Nanobody contacts on a VapC toxin: a residue-by-residue study

The target is a type II toxin-antitoxin system VapC family toxin from the Bacteroidota/Chlorobiota group; toxins of this family are typically ribonucleases held in check by a partner antitoxin. The binder is a nanobody, a single antibody domain that reaches its target mainly through three loops, CDR1, CDR2 and CDR3. Every structure and every outcome below is computed with a model, not measured, so whether any of these designs really binds is unknown.

Target sequence: MIYLIDTHVFLWWVQKPEHLSKAAFQAIEDNSNTIYVSTAVAWEINIKMANNKLEAPENILSYVESNRFIPLDINYSHANALLELPEIHTDPFDRIQIAQAHVEDVTFVTRDTQILKYDLINTIKA

Starting nanobody sequence: DVQLQASGGGSVQAGGSLRLSCVASQNITDFISLGWYRQVPGSQRERVALIYDDFLVYAGSVEGRFTISRDNAKNSIYLQMNNLKPEDSAVYYCRAADEDEYWGQGTQVTVSS

Predicted complex (target, then binder):
Amino acid sequence: MIYLIDTHVFLWWVQKPEHLSKAAFQAIEDNSNTIYVSTAVAWEINIKMANNKLEAPENILSYVESNRFIPLDINYSHANALLELPEIHTDPFDRIQIAQAHVEDVTFVTRDTQILKYDLINTIKA
Amino acid sequence: DVQLQASGGGSVQAGGSLRLSCVASQNITDFISLGWYRQVPGSQRERVALIYDDFLVYAGSVEGRFTISRDNAKNSIYLQMNNLKPEDSAVYYCRAADEDEYWGQGTQVTVSS
């Protein structure tokens, strides 16, 4: 199975795994699964740390590699797919990840109830 | 109010073994997340081993050498550390969490080459 995890799910996996649902934990723990982390996650974390809106270790993004997660770069296909998204969710970091999940045909792991409303993607509630 | 008491640290030569213990003041079955973390001075605390419900997860650097276990009757969590390396030297902390998280006081492990 191939999954994309959002910023909160990534942070919880690294720091507070008790916050994850059993379904999300199992999806990430199973080493037969592929786990993508969007560059939008890195972007969001760095912006929030720079603005003092997120407390995390300076090396938090090194856990992408150390947890066998695969960076998923944003490309033109992802950016163009934003036009297909209904205006259910307005956060640009979440919208680009929804577009990536759609284009790459991967299951998006999130707790955001607004993202769960997108019919064009498969989701696991975290 | 949950208290965790970690013990079993010490000094060993590379290739040696140690067994860490952590005793909780209440039933450890109350916590979905039970784990061992370690910290080297000047670095952030990192996860070494985790029991999440019935799943076991290990950091890649310790997989195959360390084993986490629990004894519900003794309210205890253990870390068996085999084939120890100098880079395993750290203060080891046990952690128990559900809605809230609780930490032990730490126990020093020192591995000489």

Residues are numbered sequentially along each chain as shown, not by an antibody numbering scheme. In the starting design, the nanobody sits across a helical stretch of the target running from W13 to E29. From CDR1, binder residues I32 and S33 rest against target E18. From CDR2, L50 touches P17 and F25, while Y52 covers P17, E18, K22 and F25 and its side chain hydrogen-bonds to the backbone of L20. Nearby, D53 forms a salt bridge with K22, F55 touches F25 and Q26, and V57 meets W13, F25 and E29. From CDR3, R95 pairs with E18 and E101 with K16, and A97 also touches E18. Framework residues R47 and Q44 reach the W13 backbone and P57. Each step below applies its swaps to the current lead, which at first is this starting design.

What does Y52H do in the middle of CDR2? The design ranks worse, and the current lead stays. Y52 spans four target residues and hydrogen-bonds to the L20 backbone; H52 keeps only F25. The neighboring D53 also loses its salt bridge with K22. Histidine is smaller than tyrosine, which probably leaves it unable to cover the same ground.

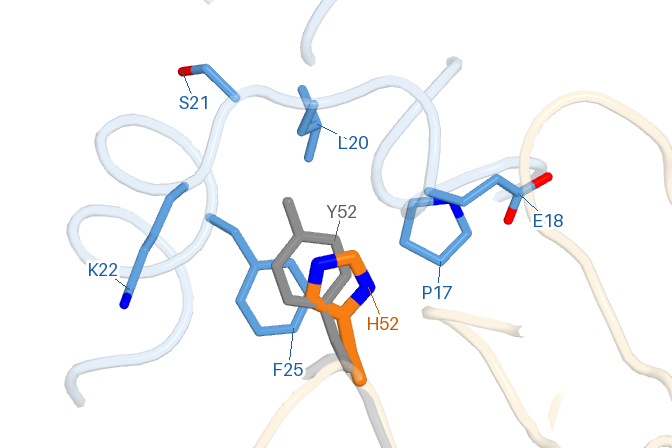
Close-up of Y52H, with the old side chain in gray, the new one in orange and target residues P17, E18, L20, S21, K22 and F25 in blue. Throughout, dashed lines are the polar contacts of just the one model drawn; the discussion ignores those that don't recur across predictions.

How does the current lead respond to L50W/R95W/D98T, one swap in CDR2 and two in CDR3? Predicted affinity decreases by a large margin, and the lead is unchanged. The model no longer places the binder with confidence, so no new contacts can be read. Before the swaps, L50 touches P17 and F25, R95 pairs with E18, and D98 only grazes E18. Tryptophan carries no charge, so W95 cannot keep the salt bridge, but this step cannot say which swap does the harm.

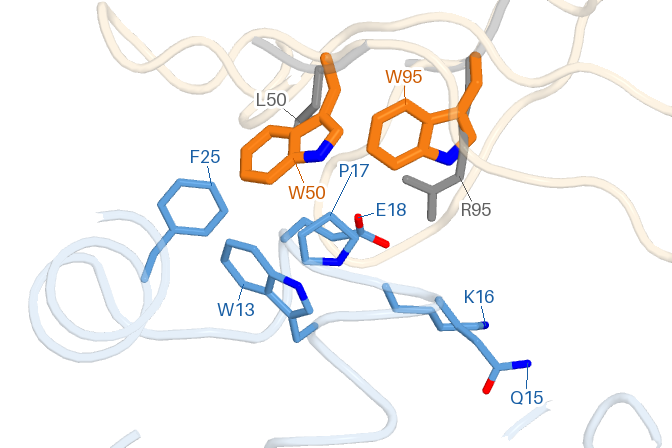
Close-up of L50W and R95W, laid onto the earlier design's pose, with target residues W13, Q15, K16, P17, E18 and F25.

And L56E/R95H/D98G? This variant is expected to be a much weaker binder, so it is not carried forward. Its placement on the target is too uncertain to interpret. In the lead, L56 lies at the edge near E29, D98 skims E18, and R95 holds its salt bridge with E18. One plausible factor is that histidine is shorter than arginine and mostly uncharged at neutral pH, a poor substitute opposite an acid. The three swaps remain tangled together.

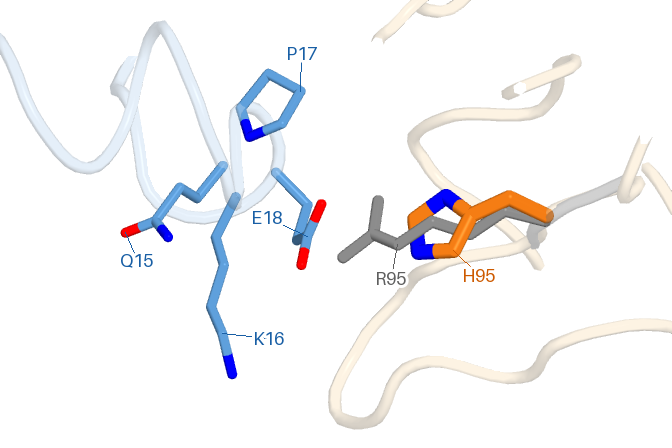
Close-up of R95H, laid onto the earlier design's pose, with target residues Q15, K16, P17 and E18.

Does L50F/Y52D/R95K suit the same surface? It ranks far worse, and the current lead stands. Again the predicted arrangement is lost. The swaps touch three established contacts: L50 against P17 and F25, Y52 with its broad contact and L20 hydrogen bond, and R95 with E18. Lysine keeps the positive charge at 95, so loss of charge there is not the explanation; aspartate, much shorter than tyrosine, may be part of it.

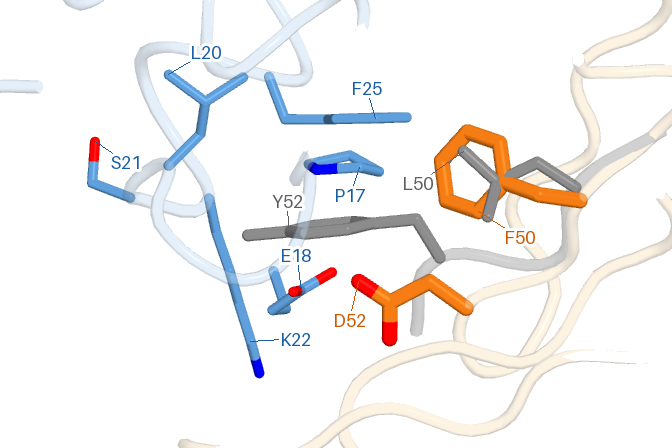
Close-up of Y52D and L50F, laid onto the earlier design's pose, with target residues P17, E18, L20, S21, K22 and F25.

What follows from S33T/Y52F/F55S, which spans CDR1 and CDR2? Predicted affinity falls steeply, and none of the three swaps is kept. The model finds no dependable position for the variant. Originally S33 touches E18, F55 touches F25 and Q26, and Y52 makes its wide contact plus the hydrogen bond to the L20 backbone. Phenylalanine keeps the ring of tyrosine but lacks the hydroxyl, so it cannot make that bond, a likely contributor.

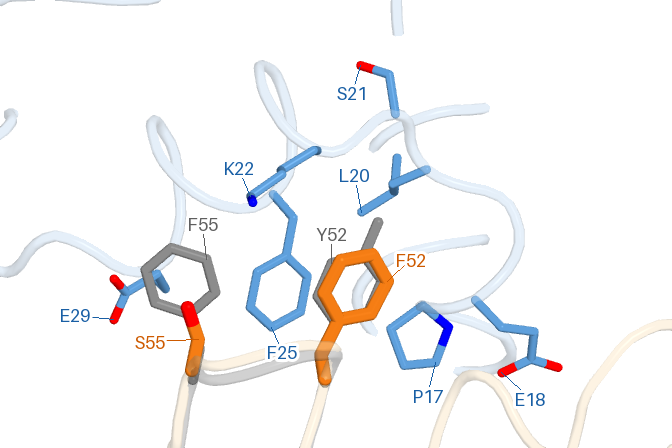
Close-up of Y52F and F55S, with target residues P17, E18, L20, S21, K22, F25 and E29.

How does S33R/V57W/D98M fare, with one swap in each CDR? It ranks far worse, leaving the current lead in place. No reliable contacts remain to compare. S33 had been resting on E18, V57 on W13, F25 and E29, and D98 had only brushed E18. Arginine and tryptophan are both much larger than the residues they replace, so crowding is a reasonable guess, though the step does not separate them.

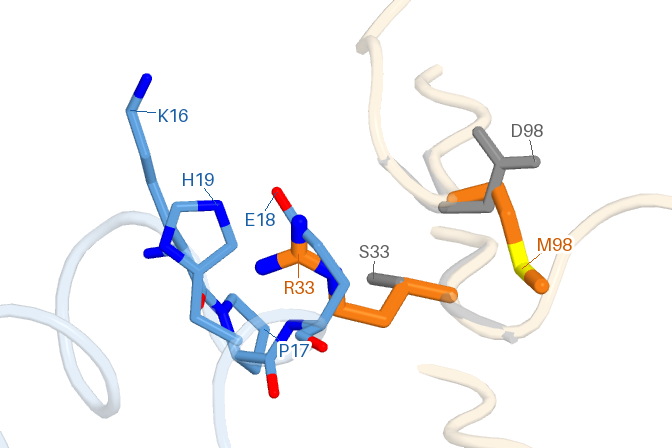
Close-up of S33R and D98M, laid onto the earlier design's pose, with target residues K16, P17, E18 and H19.

What if the swaps are S33V/L50Q/F55S? The result is expected to be a far weaker binder, and the lead does not change. Once more the binding position becomes uncertain. The swaps replace S33 beside E18, L50 between P17 and F25, and F55 beside F25 and Q26. Glutamine is polar, which suits the greasy pairing of P17 and F25 less well than leucine does; that may contribute, without proof that it decides the matter.

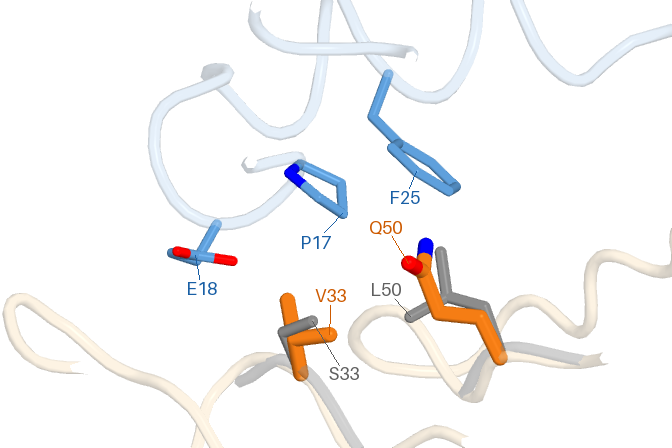
Close-up of S33V and L50Q, laid onto the earlier design's pose, with target residues P17, E18 and F25.

What does S33T do by itself? It ranks better and becomes the current lead, so T33 is carried forward. S33 touches only E18; T33 touches both P17 and E18 and hydrogen-bonds to E18. D53 loses some contact with K22 but keeps its salt bridge. Threonine retains serine's hydroxyl and adds a methyl group, which probably lets it serve the acid and the proline together.

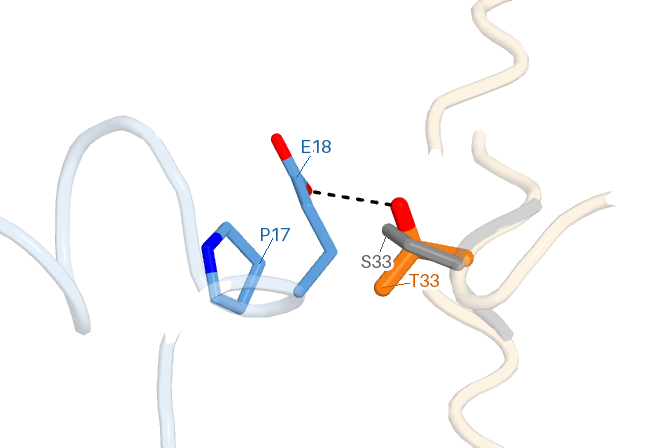
Close-up of S33T, with target residues P17 and E18.

With T33 in place, how does I32K/T33Y/D53Q behave? Predicted affinity decreases sharply, and the lead stays. Here the pose survives: K32 still touches E18 and hydrogen-bonds to its backbone, while Y33 touches P17 and E18 but lacks T33's hydrogen bond. Q53 only grazes K22, where D53 had made a salt bridge. L50 also loses P17, and V57 loses W13. Glutamine is neutral, so losing the charge pairing with K22 likely hurts, though the swaps share the blame.

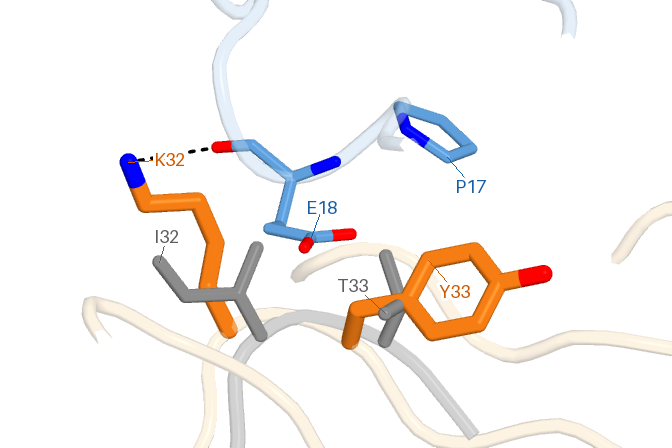
Close-up of T33Y and I32K, with target residues P17 and E18.

What does F55S alone cost or gain? Its predicted affinity is about the same, so the lead keeps F55. F55 lies against F25 and Q26, while S55 makes only slight contact with F25 and E29. The phenylalanine apparently contributes little here, despite its contacts. The result also clarifies an earlier step: S33T/Y52F/F55S differs from this variant only by Y52F, so Y52F accounts for that collapse, at least in this setting.

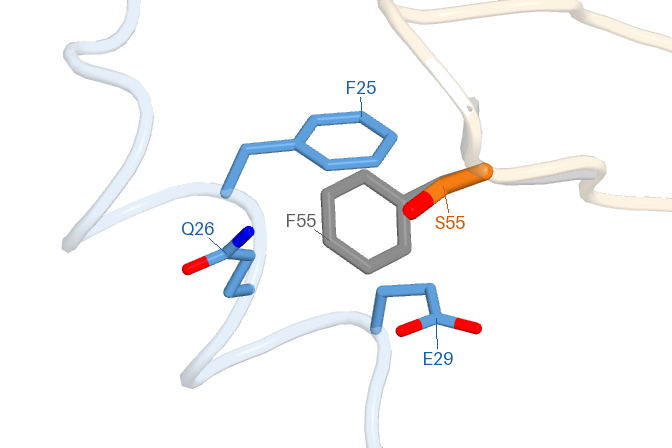
Close-up of F55S, with target residues F25, Q26 and E29.

How does I32N/T33K/R95S change the side facing E18? The design ranks far worse and is set aside. The model gives no trustworthy placement. In the lead, I32 touches E18, T33 touches P17 and hydrogen-bonds to E18, and R95 forms a salt bridge with E18. Serine has no charge to offer that acid, which may matter, but all three swaps fall on the same area and cannot be told apart.

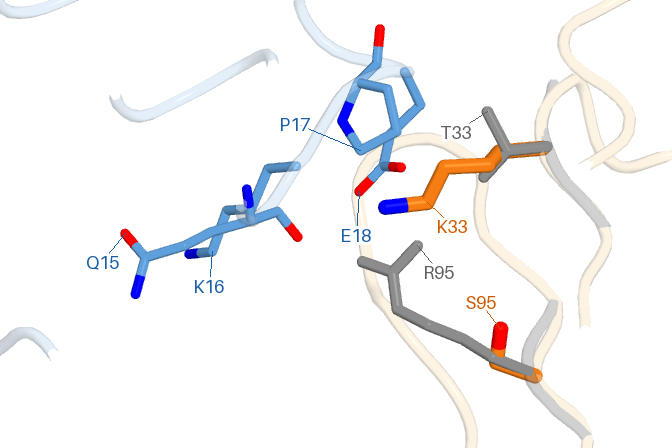
Close-up of T33K and R95S, laid onto the earlier design's pose, with target residues Q15, K16, P17 and E18.

Can CDR2 trade one greasy residue for another, as in L50I/F55L/L56F? This variant is expected to be a much weaker binder, and the lead remains. Its pose is no longer dependable. L50 had touched P17 and F25, F55 had touched F25 and Q26, and L56 had sat loosely near E29. All three replacements are still hydrophobic, so greasiness alone is not enough; the contacts do not show which change of shape matters.

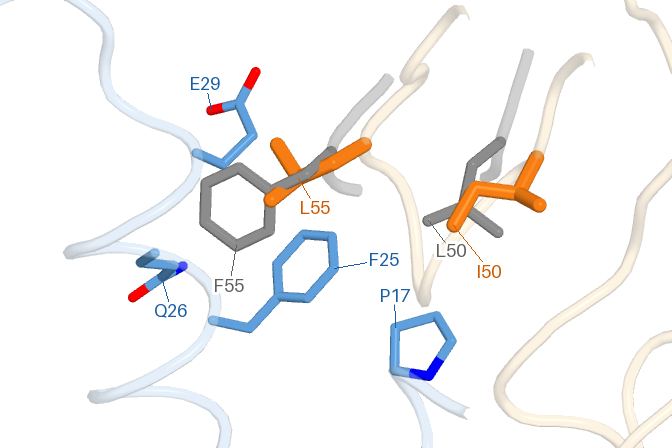
Close-up of F55L and L50I, with target residues P17, F25, Q26 and E29.

What about L50W as a single swap? It ranks far worse, so L50 stays. The confident placement disappears with this one change. L50 fits against P17 and F25, and tryptophan is far bulkier, so the likeliest reading is that the space cannot take it. The L50W in the earlier triple swap was therefore probably damaging too.

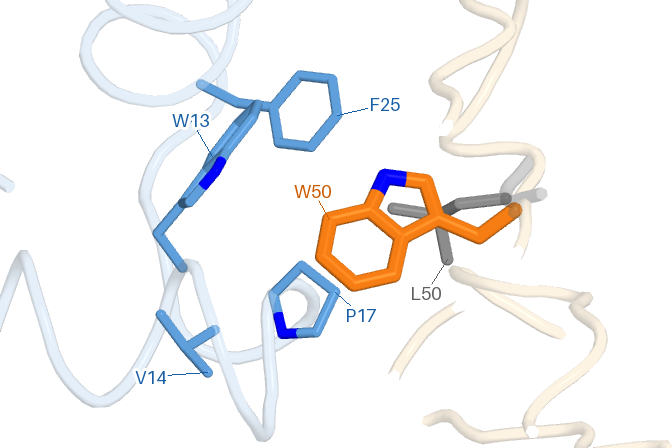
Close-up of L50W, with target residues W13, V14, P17 and F25.

And T33I, also alone? Predicted affinity decreases, and T33 is retained. I33 still touches P17 and E18, but the hydrogen bond to E18 is gone, and L50 loses its contact with P17. Isoleucine has no hydroxyl, so the comparison suggests that threonine's polar group matters as well as its bulk.

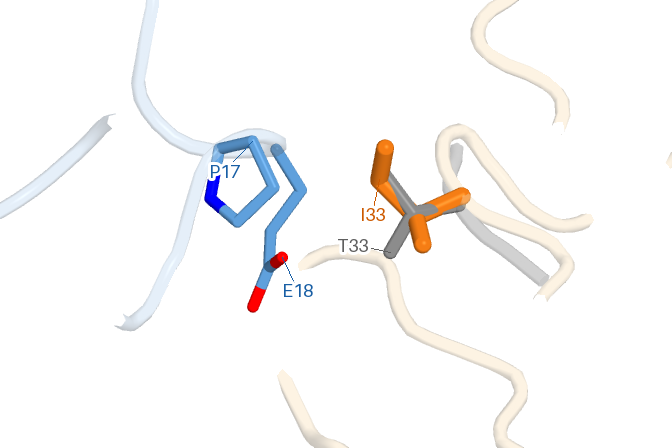
Close-up of T33I, with target residues P17 and E18.

How does I32L/Y52H/D98E perform across all three loops? It ranks far worse, and nothing is carried forward. The binder's position becomes unclear. I32 had touched E18, Y52 had its wide contact and L20 hydrogen bond, and D98 had grazed E18. Y52H was already unfavorable alone, consistent with histidine's smaller reach, but the larger drop here cannot be assigned to any one swap.

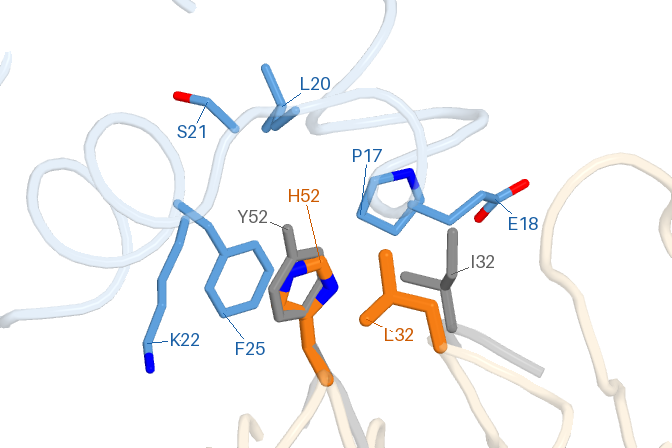
Close-up of Y52H and I32L, with target residues P17, E18, L20, S21, K22 and F25.

What happens with Y52R/F55W/D98S? The design ranks better and becomes the current lead, with all three swaps carried forward alongside T33. R52 gives up much of tyrosine's contact but touches F25 and hydrogen-bonds to the backbones of both P17 and L20. W55 reaches K22, F25, Q26 and E29, S98 lightly meets E18 and H19, and V57 loses E29. A long polar side chain at 52 and a broad aromatic one at 55 plausibly work together, but the gain belongs to the set.

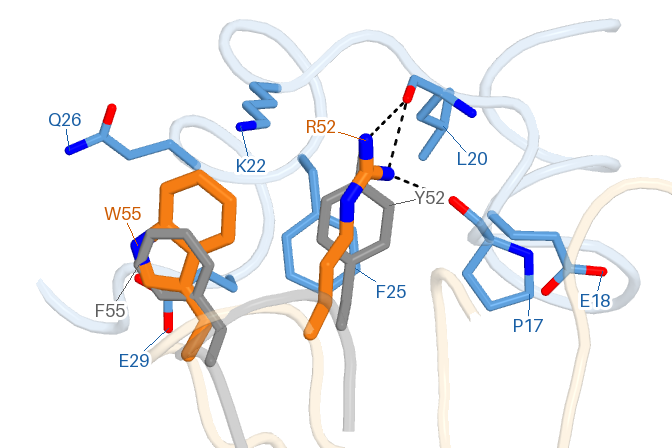
Close-up of Y52R and F55W, with target residues P17, E18, L20, K22, F25, Q26 and E29.

From this new lead, what does I32F/D53N/S98D bring? Predicted affinity drops by a large margin, and the lead holds. No firm pose remains. I32 had touched E18, D53 had formed its salt bridge with K22, and S98 had lightly met E18 and H19. Asparagine is neutral and cannot keep the salt bridge, a probable part of the loss, though F32 and D98 arrive at the same time.

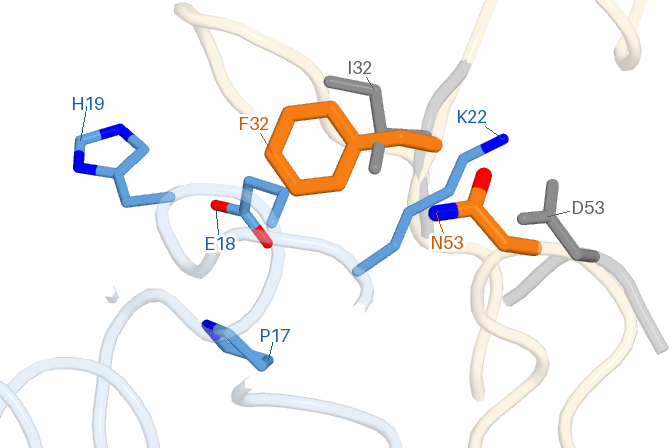
Close-up of D53N and I32F, laid onto the earlier design's pose, with target residues P17, E18, H19 and K22.

And L50V/D53E/L56V? It ranks worse, so the lead is kept. E53 preserves the salt bridge with K22 and adds contact with it; R52 also gains K22, and V57 regains E29. V56 still only skims E29. But V50 has no steady contact with the target, where L50 had P17 and F25. Valine is shorter than leucine, so the lost reach at 50 may outweigh the gains.

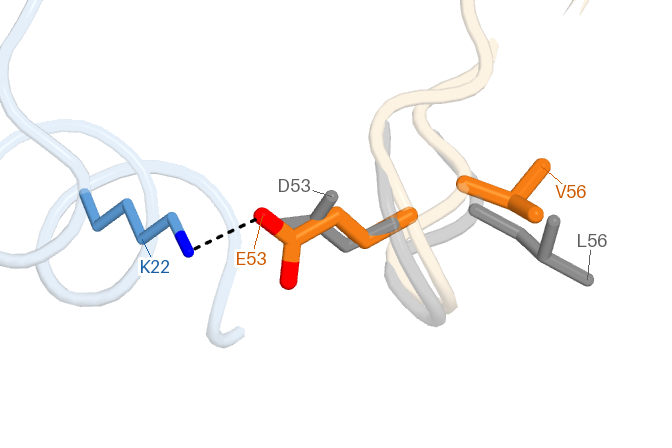
Close-up of D53E and L56V, with target residue K22.

The overall best is therefore the design carrying S33T/Y52R/F55W/D98S, which ranks far better than the starting nanobody in the predictions.

Final nanobody sequence: DVQLQASGGGSVQAGGSLRLSCVASQNITDFITLGWYRQVPGSQRERVALIRDDWLVYAGSVEGRFTISRDNAKNSIYLQMNNLKPEDSAVYYCRAASEDEYWGQGTQVTVSS

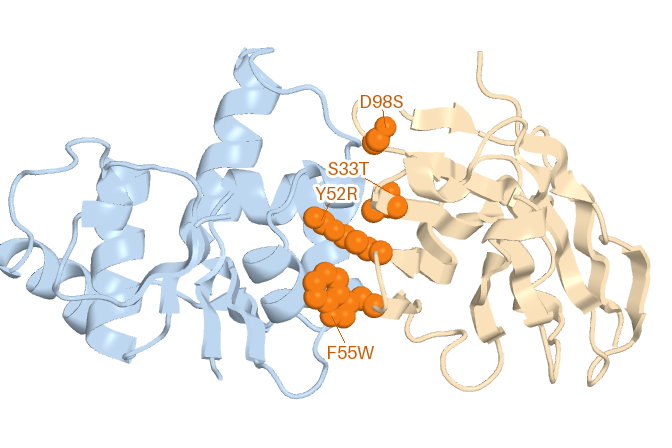
The whole final complex, with the target in pale blue, the binder in pale orange and the side chains that differ from the start as orange spheres.

What, then, does this target want from a binder? The predictions favor a small greasy side chain of the right shape at position 50, against target P17 and F25. Leucine does best; tryptophan fails alone, while phenylalanine, glutamine, isoleucine and valine appear only in losing combinations. At 33, they favor a compact residue with a hydroxyl: threonine beats serine, and isoleucine, without the hydrogen bond to E18, ranks worse.

Position 52 calls for a side chain that can hydrogen-bond to the L20 backbone. Tyrosine and arginine both do so, whereas histidine loses that bond and phenylalanine cannot form it. Position 55 is more forgiving, since serine matches phenylalanine; tryptophan belongs to a winning set, but its own share is untested. At 53, an acid facing K22 looks sensible: the neutral replacements sit in sharply losing sets, and glutamate keeps the salt bridge in a set that loses less.

Arginine at 95 pairs with E18, and every set replacing it loses badly, even with lysine, yet no swap there was tried alone. The same caution applies to I32, L56, V57 and residue 98. R47, Q44 and A97 make contacts in the final model but were never varied, so their importance is open. Above all, the predictions advise against oversized residues at 50, against losing the polar group at 33 or 52, and against leaving K22 or E18 without an oppositely charged partner.